Designing a minibinder for a Bacteroidota epimerase/dehydratase protein

How can a small helical protein grip a surface where oily side chains lie among charges and exposed backbone? Covering a nonpolar group is usually favorable, but a polar group that loses its water needs a new partner. Here a 74-residue minibinder faces that problem on its target, an NAD-dependent epimerase/dehydratase domain-containing protein from Bacteroidota. All structures and binding effects described here are computed predictions rather than measurements.

The target sequence is MRNVLITGITGFLGSHIAENLIANNINIVGLKRESSDLWRCEEFKDQINWVDISHDGSFLNQLINHSFDTIIHAAWIGVESNDRDNWTEQIKNISFFVELLEVAKILEIKKIVFLGSQAEYGIINSKISENFETNALNAYAATKLACLEILKSFSNTNNINWVWLRLFSVFGEKENSNWLIPSLINSMQSKNEMDFTLGEQKYAYLYVKDYAEIMRKIVLRNVESGVYNISSNEVRTIKSIIEDIKNIVNPKFRLNFGVLTYRPGQSMHMEGEMLKLSNQIGKIEFSNYNIALQNTLSYYLKK

The starting binder is SMSRRERFAYILRQMRAEDPDMFEALAADDNLYRGLIMIANRLFAERGDMTPDELLREFFREFEELLEDYEFRL

Backbone model:
């Protein structure tokens, strides 16, 4: 029986990972801030061994009395409202991660799974493998890559199996209200039209429940230490995704494509190859997109 | 008067000029840029009577709020 620590367990990705692992009889230790809202975890929060981060931001003494053999690091510290230096805030993630590694050394952890990001690659304009050269374009991506180098060095020295996941786009139930799908639904219910870019960029959106299933396989199976892409195997234009949502939520809503400009350096084809990961965990069965989208929209439409 | 496209282009130019680091963070993150689009839609629909200077001040104010909310998404 695996005992797993999840950081970031109250977030979008972390809560779906936790739910899947609990449903498969895996014991969860959940690291959170005292102030964290458990709304994503309401249905399973009583099945989690919760550990609060201390007021000074430390958690070593809180975790070393617990038993787990695997760490899923999904937490990422954001900018506080009274601190506007993004680089200063992002670098705090390194200190957080180093303290997590101290826990891993004390408890002789066997496996660490770290949620990285496709942002580490910079601008992406094709389907890419893990051999694609990284190019950090912001503090977020640079700090992720710094943590990767720390993870490699620490894990090699301490014989820890490390799995670094570069996540591409993910969608599903319980997203932040400011993300694409929830924000579109709100606008489509309250307005008659909206302006967009041309929306011709192709993204491989992965259903969050498929992502959670993939994470369970990574936890339970032998995966060689390394970097792995997680992406859907189907690309769609952002325009087509918006059109699909509109046709379900409000067919009369007017979509004004091409009014707004693309962001500078907009990636026009955001897709990762899954071959490296599937060679480790087996064939990945992705949900049907239309069913996954309808499930997701039903969640938001019921309030 | 400025069209919605012209207003948006003006805002992007001023953001780049006034805070290049913030603009580069925006440029590198789809969720932040989508948030910027949502702010533009709201302001252009509700406050079409704003001068360019008023529009820019409101946009920066709301964008700062968006950035703070975005940083808590983990």
């Amino acid at each position: 029986m695996r005992n797993v620590l999840i950081t970031g367990i109250t977030g979008f990705l972390g809560s779906h990972i936790a739910e899947n692992l609990i449903a498969n009889n895996i014991n969860i230790v959940g690291l959170k801030r005292e102030s964290s809202d458990l709304w994503r975890c309401e249905e399973f929060k009583d099945q989690i061994n919760w550990v609060d981060i201390s007021h000074d931001g430390s958690f070593l003494n809180q975790l070393i009395n617990h038993s787990f053999d695997t760490i899923i690091h999904a937490a990422w510290i954001g900018v506080e409202s009274n601190d506007r230096d993004n680089w200063t805030e992002q670098i705090k993630n390194i200190s957080f991660f180093v303290e997590l590694l101290e826990v891993a050394k004390i408890l002789e952890i066997k496996k660490i799974v770290f949620l990285g990001s496709q942002a580490e690659y910079g601008i992406i304009n094709s389907k890419i493998s893990e051999n694609f050269e990284t190019n950090a374009l912001n503090a977020y991506a640079a700090t992720k890559l710094a943590c990767l180098e720390i993870l490699k060095s620490f894990s090699n020295t301490n014989n820890i199996n490390w799995v670094w996941l570069r996540l591409f786009s993910v969608f599903g139930e319980k997203e932040n209200s400011n993300w694409l799908i929830p924000s579109l639904i709100n606008s489509m219910q309250s307005k008659n039209e909206m302006d967009f870019t041309l929306g011709e960029q192709k993204y491989a959106y992965l259903y969050v429940k498929d992502y959670a299933e993939i994470m369970r396989k990574i936890v339970l199976r032998n995966v060689e230490s390394g970097v792995y892409n997680i992406s859907s195997n189907e690309v769609r234009t952002i325009k087509s995704i918006i059109e699909d949502i509109k046709n379900i939520v409000n067919p009369k809503f007017r979509l004004n494509f091409g009014v707004l400009t693309y962001r500078p350096g907009q990636s026009m084809h955001m897709e990762g190859e899954m071959l490296k990961l599937s060679n480790q965990i087996g064939k990945i069965e992705f949900s049907n997109y239309n069913i996954a989208l309808q499930n997701t929209l039903s969640y938001y439409l019921k309030k | 008067s400025m069209s919605r496209r012209e207003r948006f282009a003006y805002i992007l130019r001023q953001m780049r000029a006034e805070d290049p680091d913030m603009f580069e963070a925006l440029a590198a993150d789809d969720n932040l840029y989508r948030g910027l689009i949502m702010i533009a839609n709201r302001l252009f629909a509700e406050r079409g009577d704003m001068t360019p200077d008023e529009l820019l001040r409101e946009f920066f104010r709301e964008f700062e709020e968006l950035l703070e909310d975005y940083e808590f998404r983990l």

What happens with Arg34Phe, in the binder's third helix? The variant is a better predicted binder. Arginine lies against the target's Trp179 and Leu180. With phenylalanine the pose shifts, and the ring meets the target's Leu180, Ser183, Leu184 and Met194. This largely nonpolar patch probably suits an aromatic ring better than a charged group. The edit is carried forward.

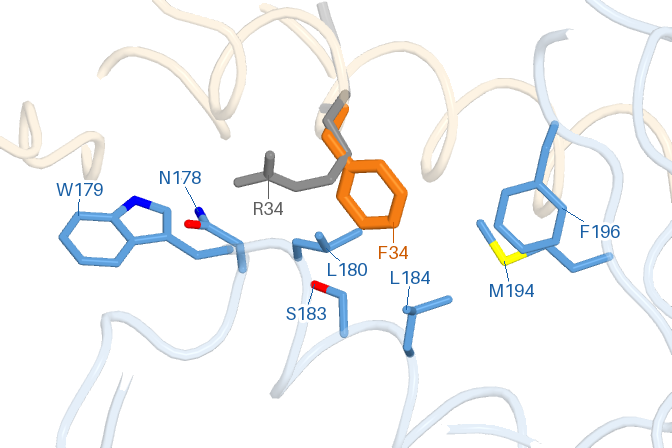
Arg34Phe is shown with the old side chain in gray, the new one in orange, and target residues including Trp179, Leu180, Leu184 and Met194 in blue. Each close-up shows one of several predicted models, with close polar atoms joined by dashes; the text counts only contacts that most of the models share.

How does Phe8His in the first helix fare together with Glu68Trp in the fourth? The pair is predicted to bind far worse than the best design so far and is dropped. Histidine keeps the contact with target Leu260 and adds hydrogen bonding to Thr261. Tryptophan rests on the target's Glu80 and Ser81, where glutamate only grazes Ser81. These added contacts do not explain the loss, and neither edit can be blamed alone.

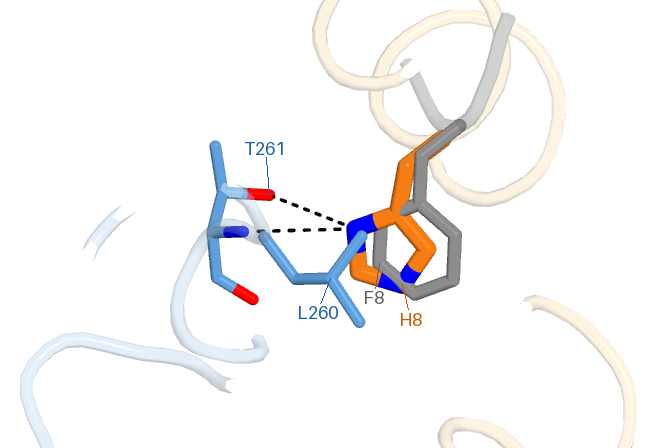
Phe8His is shown beside target Leu260 and Thr261.

What does removing a hydroxyl do, as in Tyr70Phe in the binder's tail? The calculation favors it, and it is kept. Tyrosine only brushes target Trp179, while phenylalanine settles against both Asn178 and Trp179. The less polar ring may fit there more easily, though contacts also appear elsewhere, including one between binder Phe34 and target Phe196.

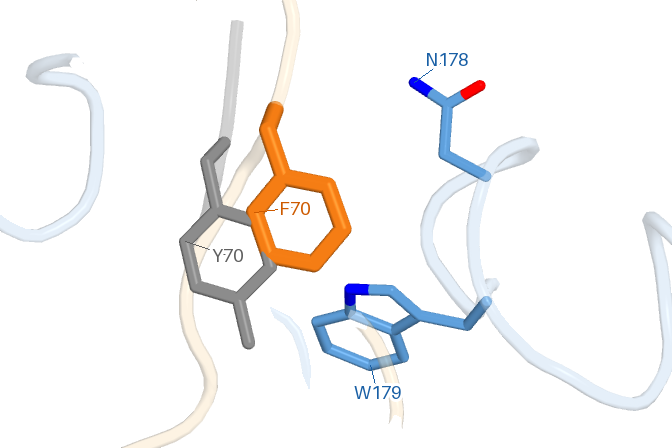
Tyr70Phe is shown with target Asn178 and Trp179.

What about Phe23Tyr in the second helix with Ala45Leu in the third? Together they are predicted to boost binding, and both stay. Either ring at position 23 lies on target Pro264. Leucine reaches target Glu193, whereas alanine has no lasting contact. That extra reach may help, but no variant separates the edits. Binder Phe70 meanwhile loses its new contacts, so they appear dispensable in this setting.

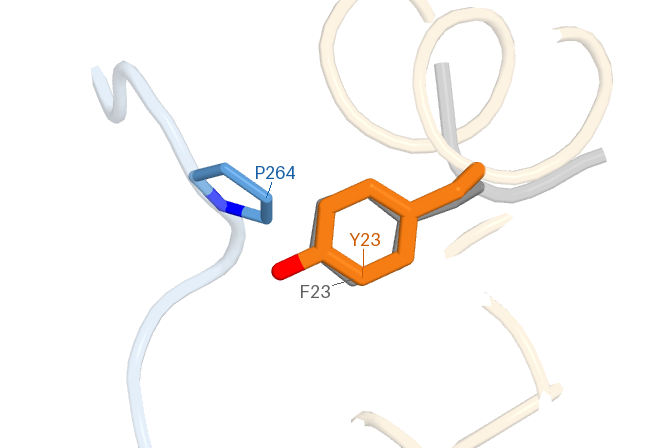
Phe23Tyr is shown next to target Pro264.

How does Leu74Tyr, at the very end of the tail, compare? Predicted binding is about unchanged, and leucine stays. In this model leucine touches the target's Leu13, Ala74, Trp76 and Leu115, while tyrosine touches Leu13 and Leu167. One set of nonpolar contacts seems to substitute for another.

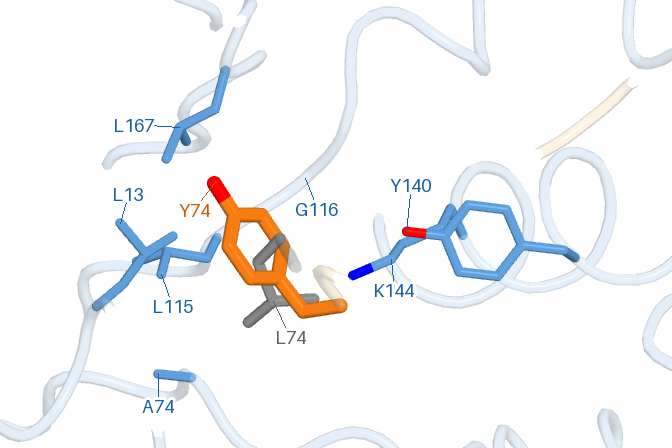
Leu74Tyr is shown among target residues including Leu13, Ala74, Leu115 and Leu167.

What follows from combining Asp19Met, in the loop after the first helix, with Glu68Tyr and the tail edit Phe72Trp? This variant is a poorer predicted binder and is set aside. Methionine gives up aspartate's salt bridge to target Arg84. Tryptophan loses phenylalanine's seat on target Gly78 and Val79 and merely skims Glu80, while position 68 stays at the fringe of the interface. Either lost interaction could account for the decline.

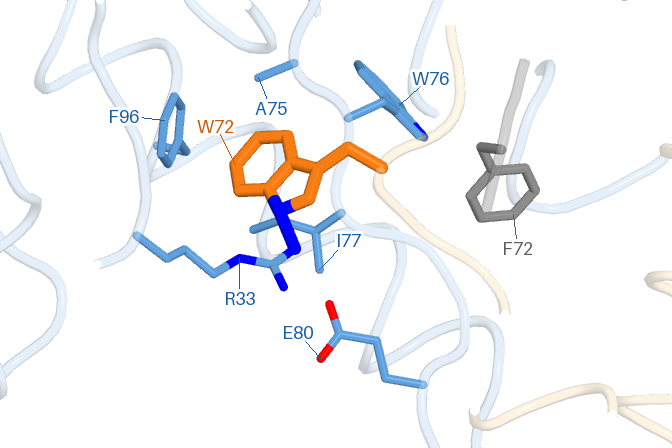
Phe72Trp is shown near target residues including Trp76, Ile77 and Glu80, with the old binder laid onto the new pose.

What comes of Met38Gln in the third helix, joined by Leu66Phe and Asp69Asn in the fourth? The combination is predicted to bind better and becomes the best design so far. Methionine leans on the target's Ser183 and Met194. Glutamine keeps the Met194 contact and hydrogen bonds to the hydroxyls of Ser183 and Ser187 and to the Ser183 backbone. An amide of similar reach plausibly suits this polar rim of the oily patch. The credit may be shared, however: Phe66 retains leucine's contact with target Asn178, and the backbone of Asn69 now bonds to that residue, which aspartate hardly reaches.

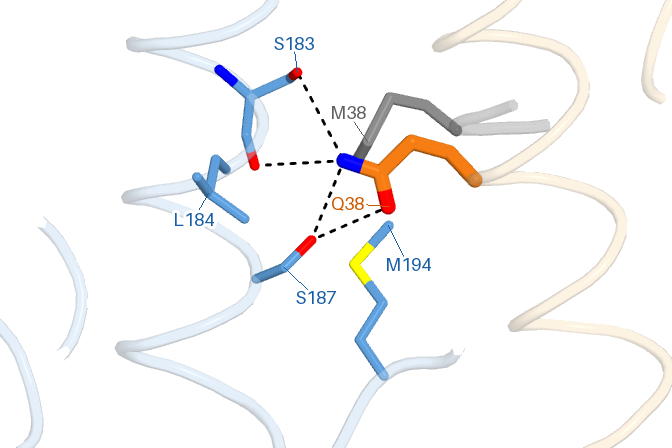
Met38Gln is shown with target Ser183, Leu184, Ser187 and Met194.

How do the polar edits Ala25Glu and Leu26Ser in the second helix and Leu32Asn in the third perform? They are disfavored by the calculation and are not kept. All three original residues make only glancing contact. Glu25 gains a hydrogen bond to the backbone of target Asp85, Asn32 gains one to target Asn82, and Ser26 has no stable partner. Elsewhere, binder Arg5 and Gln38 lose bonds to the backbones of target Val259 and Ser183, respectively. The new bonds may not repay that disturbance.

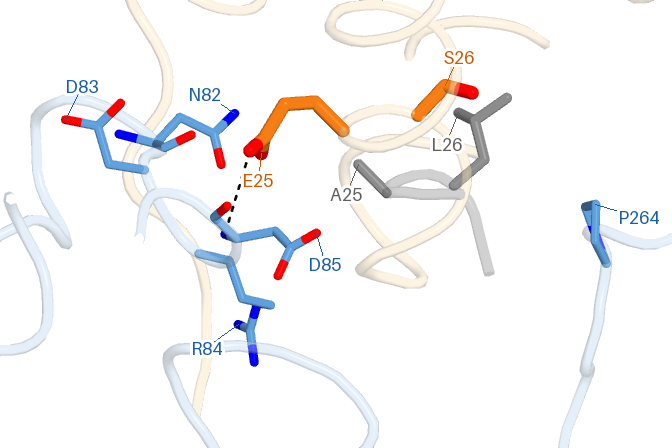
Ala25Glu and Leu26Ser are shown with target Asn82, Asp83, Arg84, Asp85 and Pro264.

What if Arg4Ile in the first helix accompanies Gln38Leu and Phe44Ser in the third? The variant is predicted to bind far worse and is discarded. It cannot be placed reliably on the target, so its contacts are unknown. Chemically, isoleucine cannot replace arginine's salt bridge to target Asp195, nor leucine the bonds from glutamine to the target serines. Phe44 makes only faint contact with target Leu260 to begin with. Each edit's share remains uncertain.

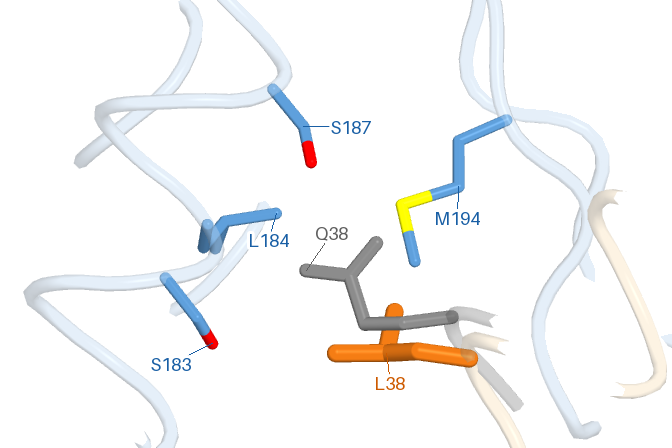
Gln38Leu is shown with target Ser183, Leu184, Ser187 and Met194, with the variant laid onto the earlier design's pose.

What is the effect of Glu46Asn alone, late in the third helix? It is predicted to diminish binding, so glutamate remains. Glutamate lies against target Lys191 and forms a salt bridge with it, whereas the shorter, neutral asparagine holds no steady contact. The lost charge pair is the likeliest cause.

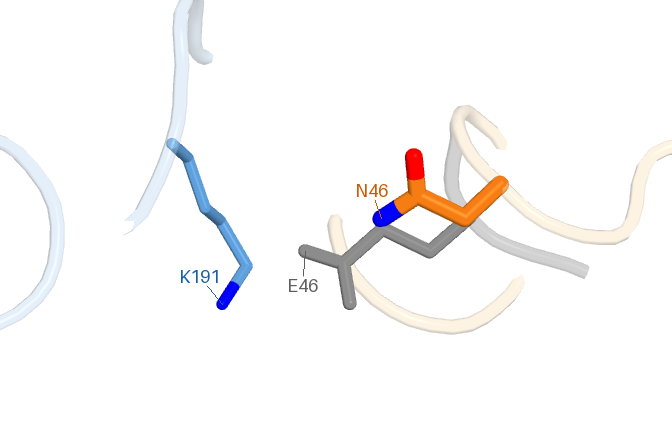
Glu46Asn is shown beside target Lys191.

How does the same helix respond to Asn41Ser? The edit is predicted to be harmless but brings no clear gain, and it is not adopted. Serine loses asparagine's contact with target Met194, yet still touches Asp195 and hydrogen bonds to its backbone. A smaller neutral polar residue apparently does much the same job.

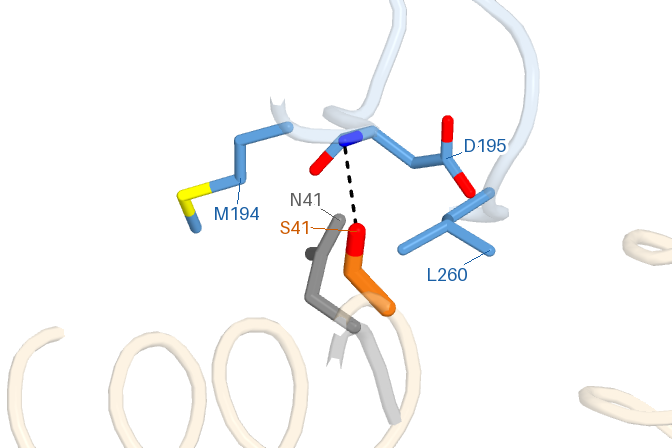
Asn41Ser is shown with target Met194, Asp195 and Leu260.

And how does it respond to Asn41Asp? This variant is a far poorer predicted binder, and asparagine stays. Aspartate retains the Met194 contact and the backbone bond, but places a negative charge beside target Asp195. It also forms a salbridge-type charge pair with target Lys191, while binder Glu46 loses its own. Since serine is tolerated and aspartate is close to asparagine in shape, charge is the probable problem.

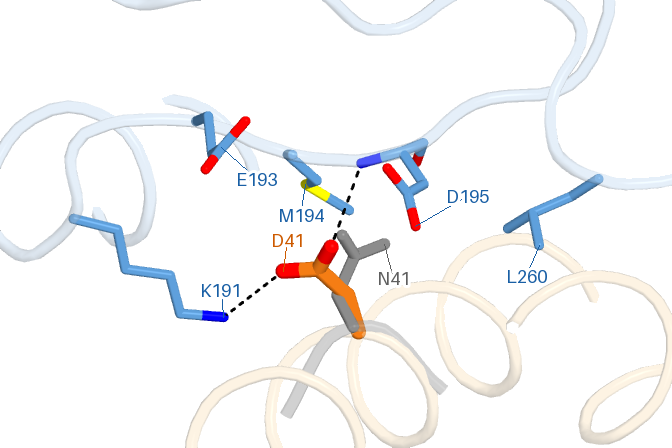
Asn41Asp is shown with target residues including Lys191, Met194 and Asp195.

What results from Ala27Leu in the second helix, Leu67Arg in the fourth and Phe72Ala in the tail? The set is predicted to be harmful and is left behind. Leu27 keeps alanine's contacts with target Arg263 and Pro264. Arg67 only grazes target Ser81 and Asn82, where leucine rests against Asn82. Ala72 still touches target Val79 and keeps the backbone hydrogen bond to it, but loses the ring's contacts with Gly78, Arg84 and Tyr140. Both variants that replace Phe72 fare worse, suggesting that its size fits, though neither isolates it.

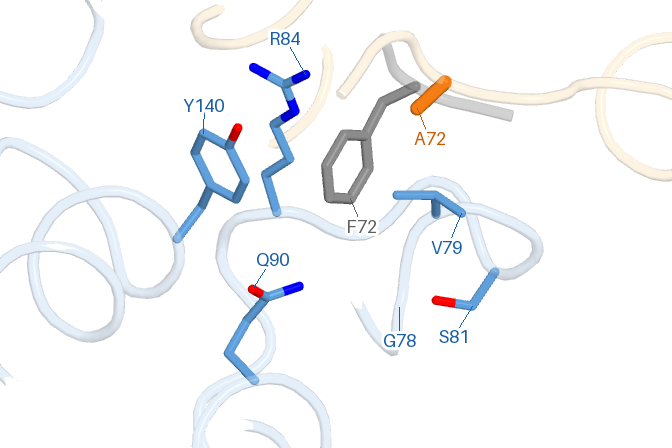
Phe72Ala is shown with target residues including Gly78, Val79, Arg84 and Tyr140.

Where do Phe8Met, Leu32Gln and Leu74Ile lead? The calculation strongly disfavors them, and none is retained. Met8 touches target Leu260 but loses Thr261, and Gln32 loses a faint contact with target Asn82. Leu74 lies by the target's Trp76, Val79 and Tyr140 in the best design so far, whereas isoleucine meets Leu13, Leu115 and Leu167 and bonds to Tyr140 through its backbone. Binder Phe34 also parts from target Phe196. These scattered changes reveal no single cause.

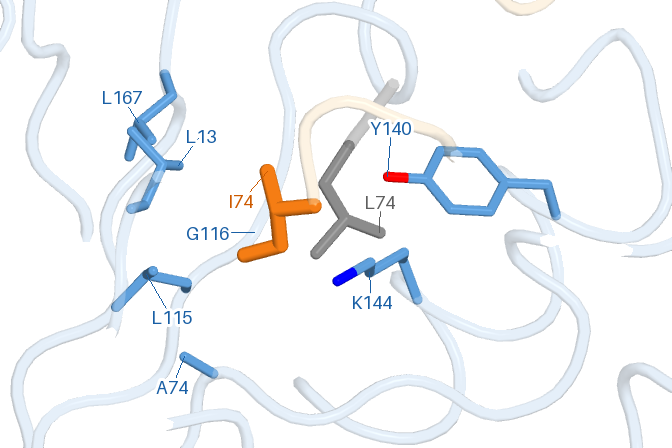
Leu74Ile is shown among target residues including Leu13, Leu115, Tyr140 and Leu167.

What does Gln38Ala do on its own? It is predicted to diminish binding greatly, so glutamine is kept. Alanine scarcely reaches the target's Ser183 and Met194, and the hydrogen bonds to Ser183 and Ser187 vanish. This single edit supports an important role for Gln38, probably through both its reach and its amide.

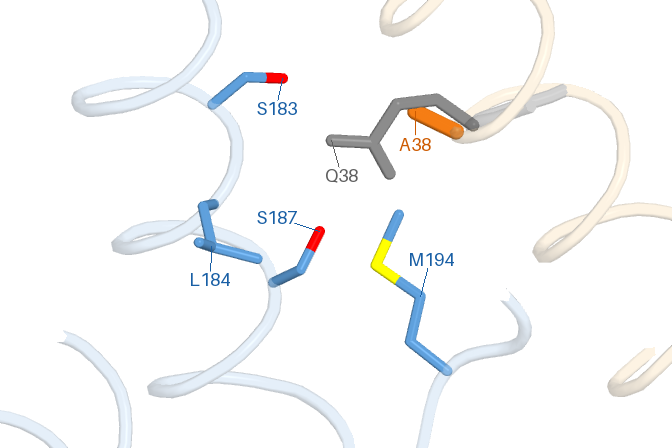
Gln38Ala is shown with target Ser183, Leu184, Ser187 and Met194.

The best design overall carries Phe23Tyr, Arg34Phe, Met38Gln, Ala45Leu, Leu66Phe, Asp69Asn and Tyr70Phe. It is a far better predicted binder than the start, and its interface is modelled with confidence.

Its sequence is SMSRRERFAYILRQMRAEDPDMYEALAADDNLYFGLIQIANRLFLERGDMTPDELLREFFREFEEFLENFEFRL

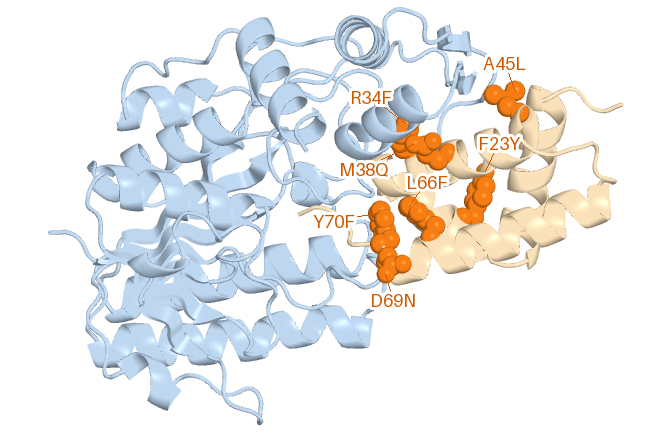
The final complex is shown with the target in pale blue, the binder in pale orange, and side chains that differ from the start as orange spheres.

What, then, does this target want? The predictions favor an interface centered on the binder's third helix. They favor a nonpolar ring at position 34 against target Leu180, Leu184, Met194 and Phe196, and a long amide at 38 for target Ser183 and Ser187. They also favor a neutral polar residue at 41 beside target Asp195, and glutamate at 46 opposite target Lys191. Binder Asp30 and Tyr33 engage the target loop around Arg263, although no variant tests them.

With less certainty, because the edits come in groups, the predictions favor keeping binder Arg4 by target Asp195, Phe8 by target Leu260 and Thr261, and Phe72 by target Val79 and Tyr140. Position 74 accepts leucine or tyrosine. They argue against a negative charge at 41, trimming 38 to alanine, and giving up the charge pair at 46.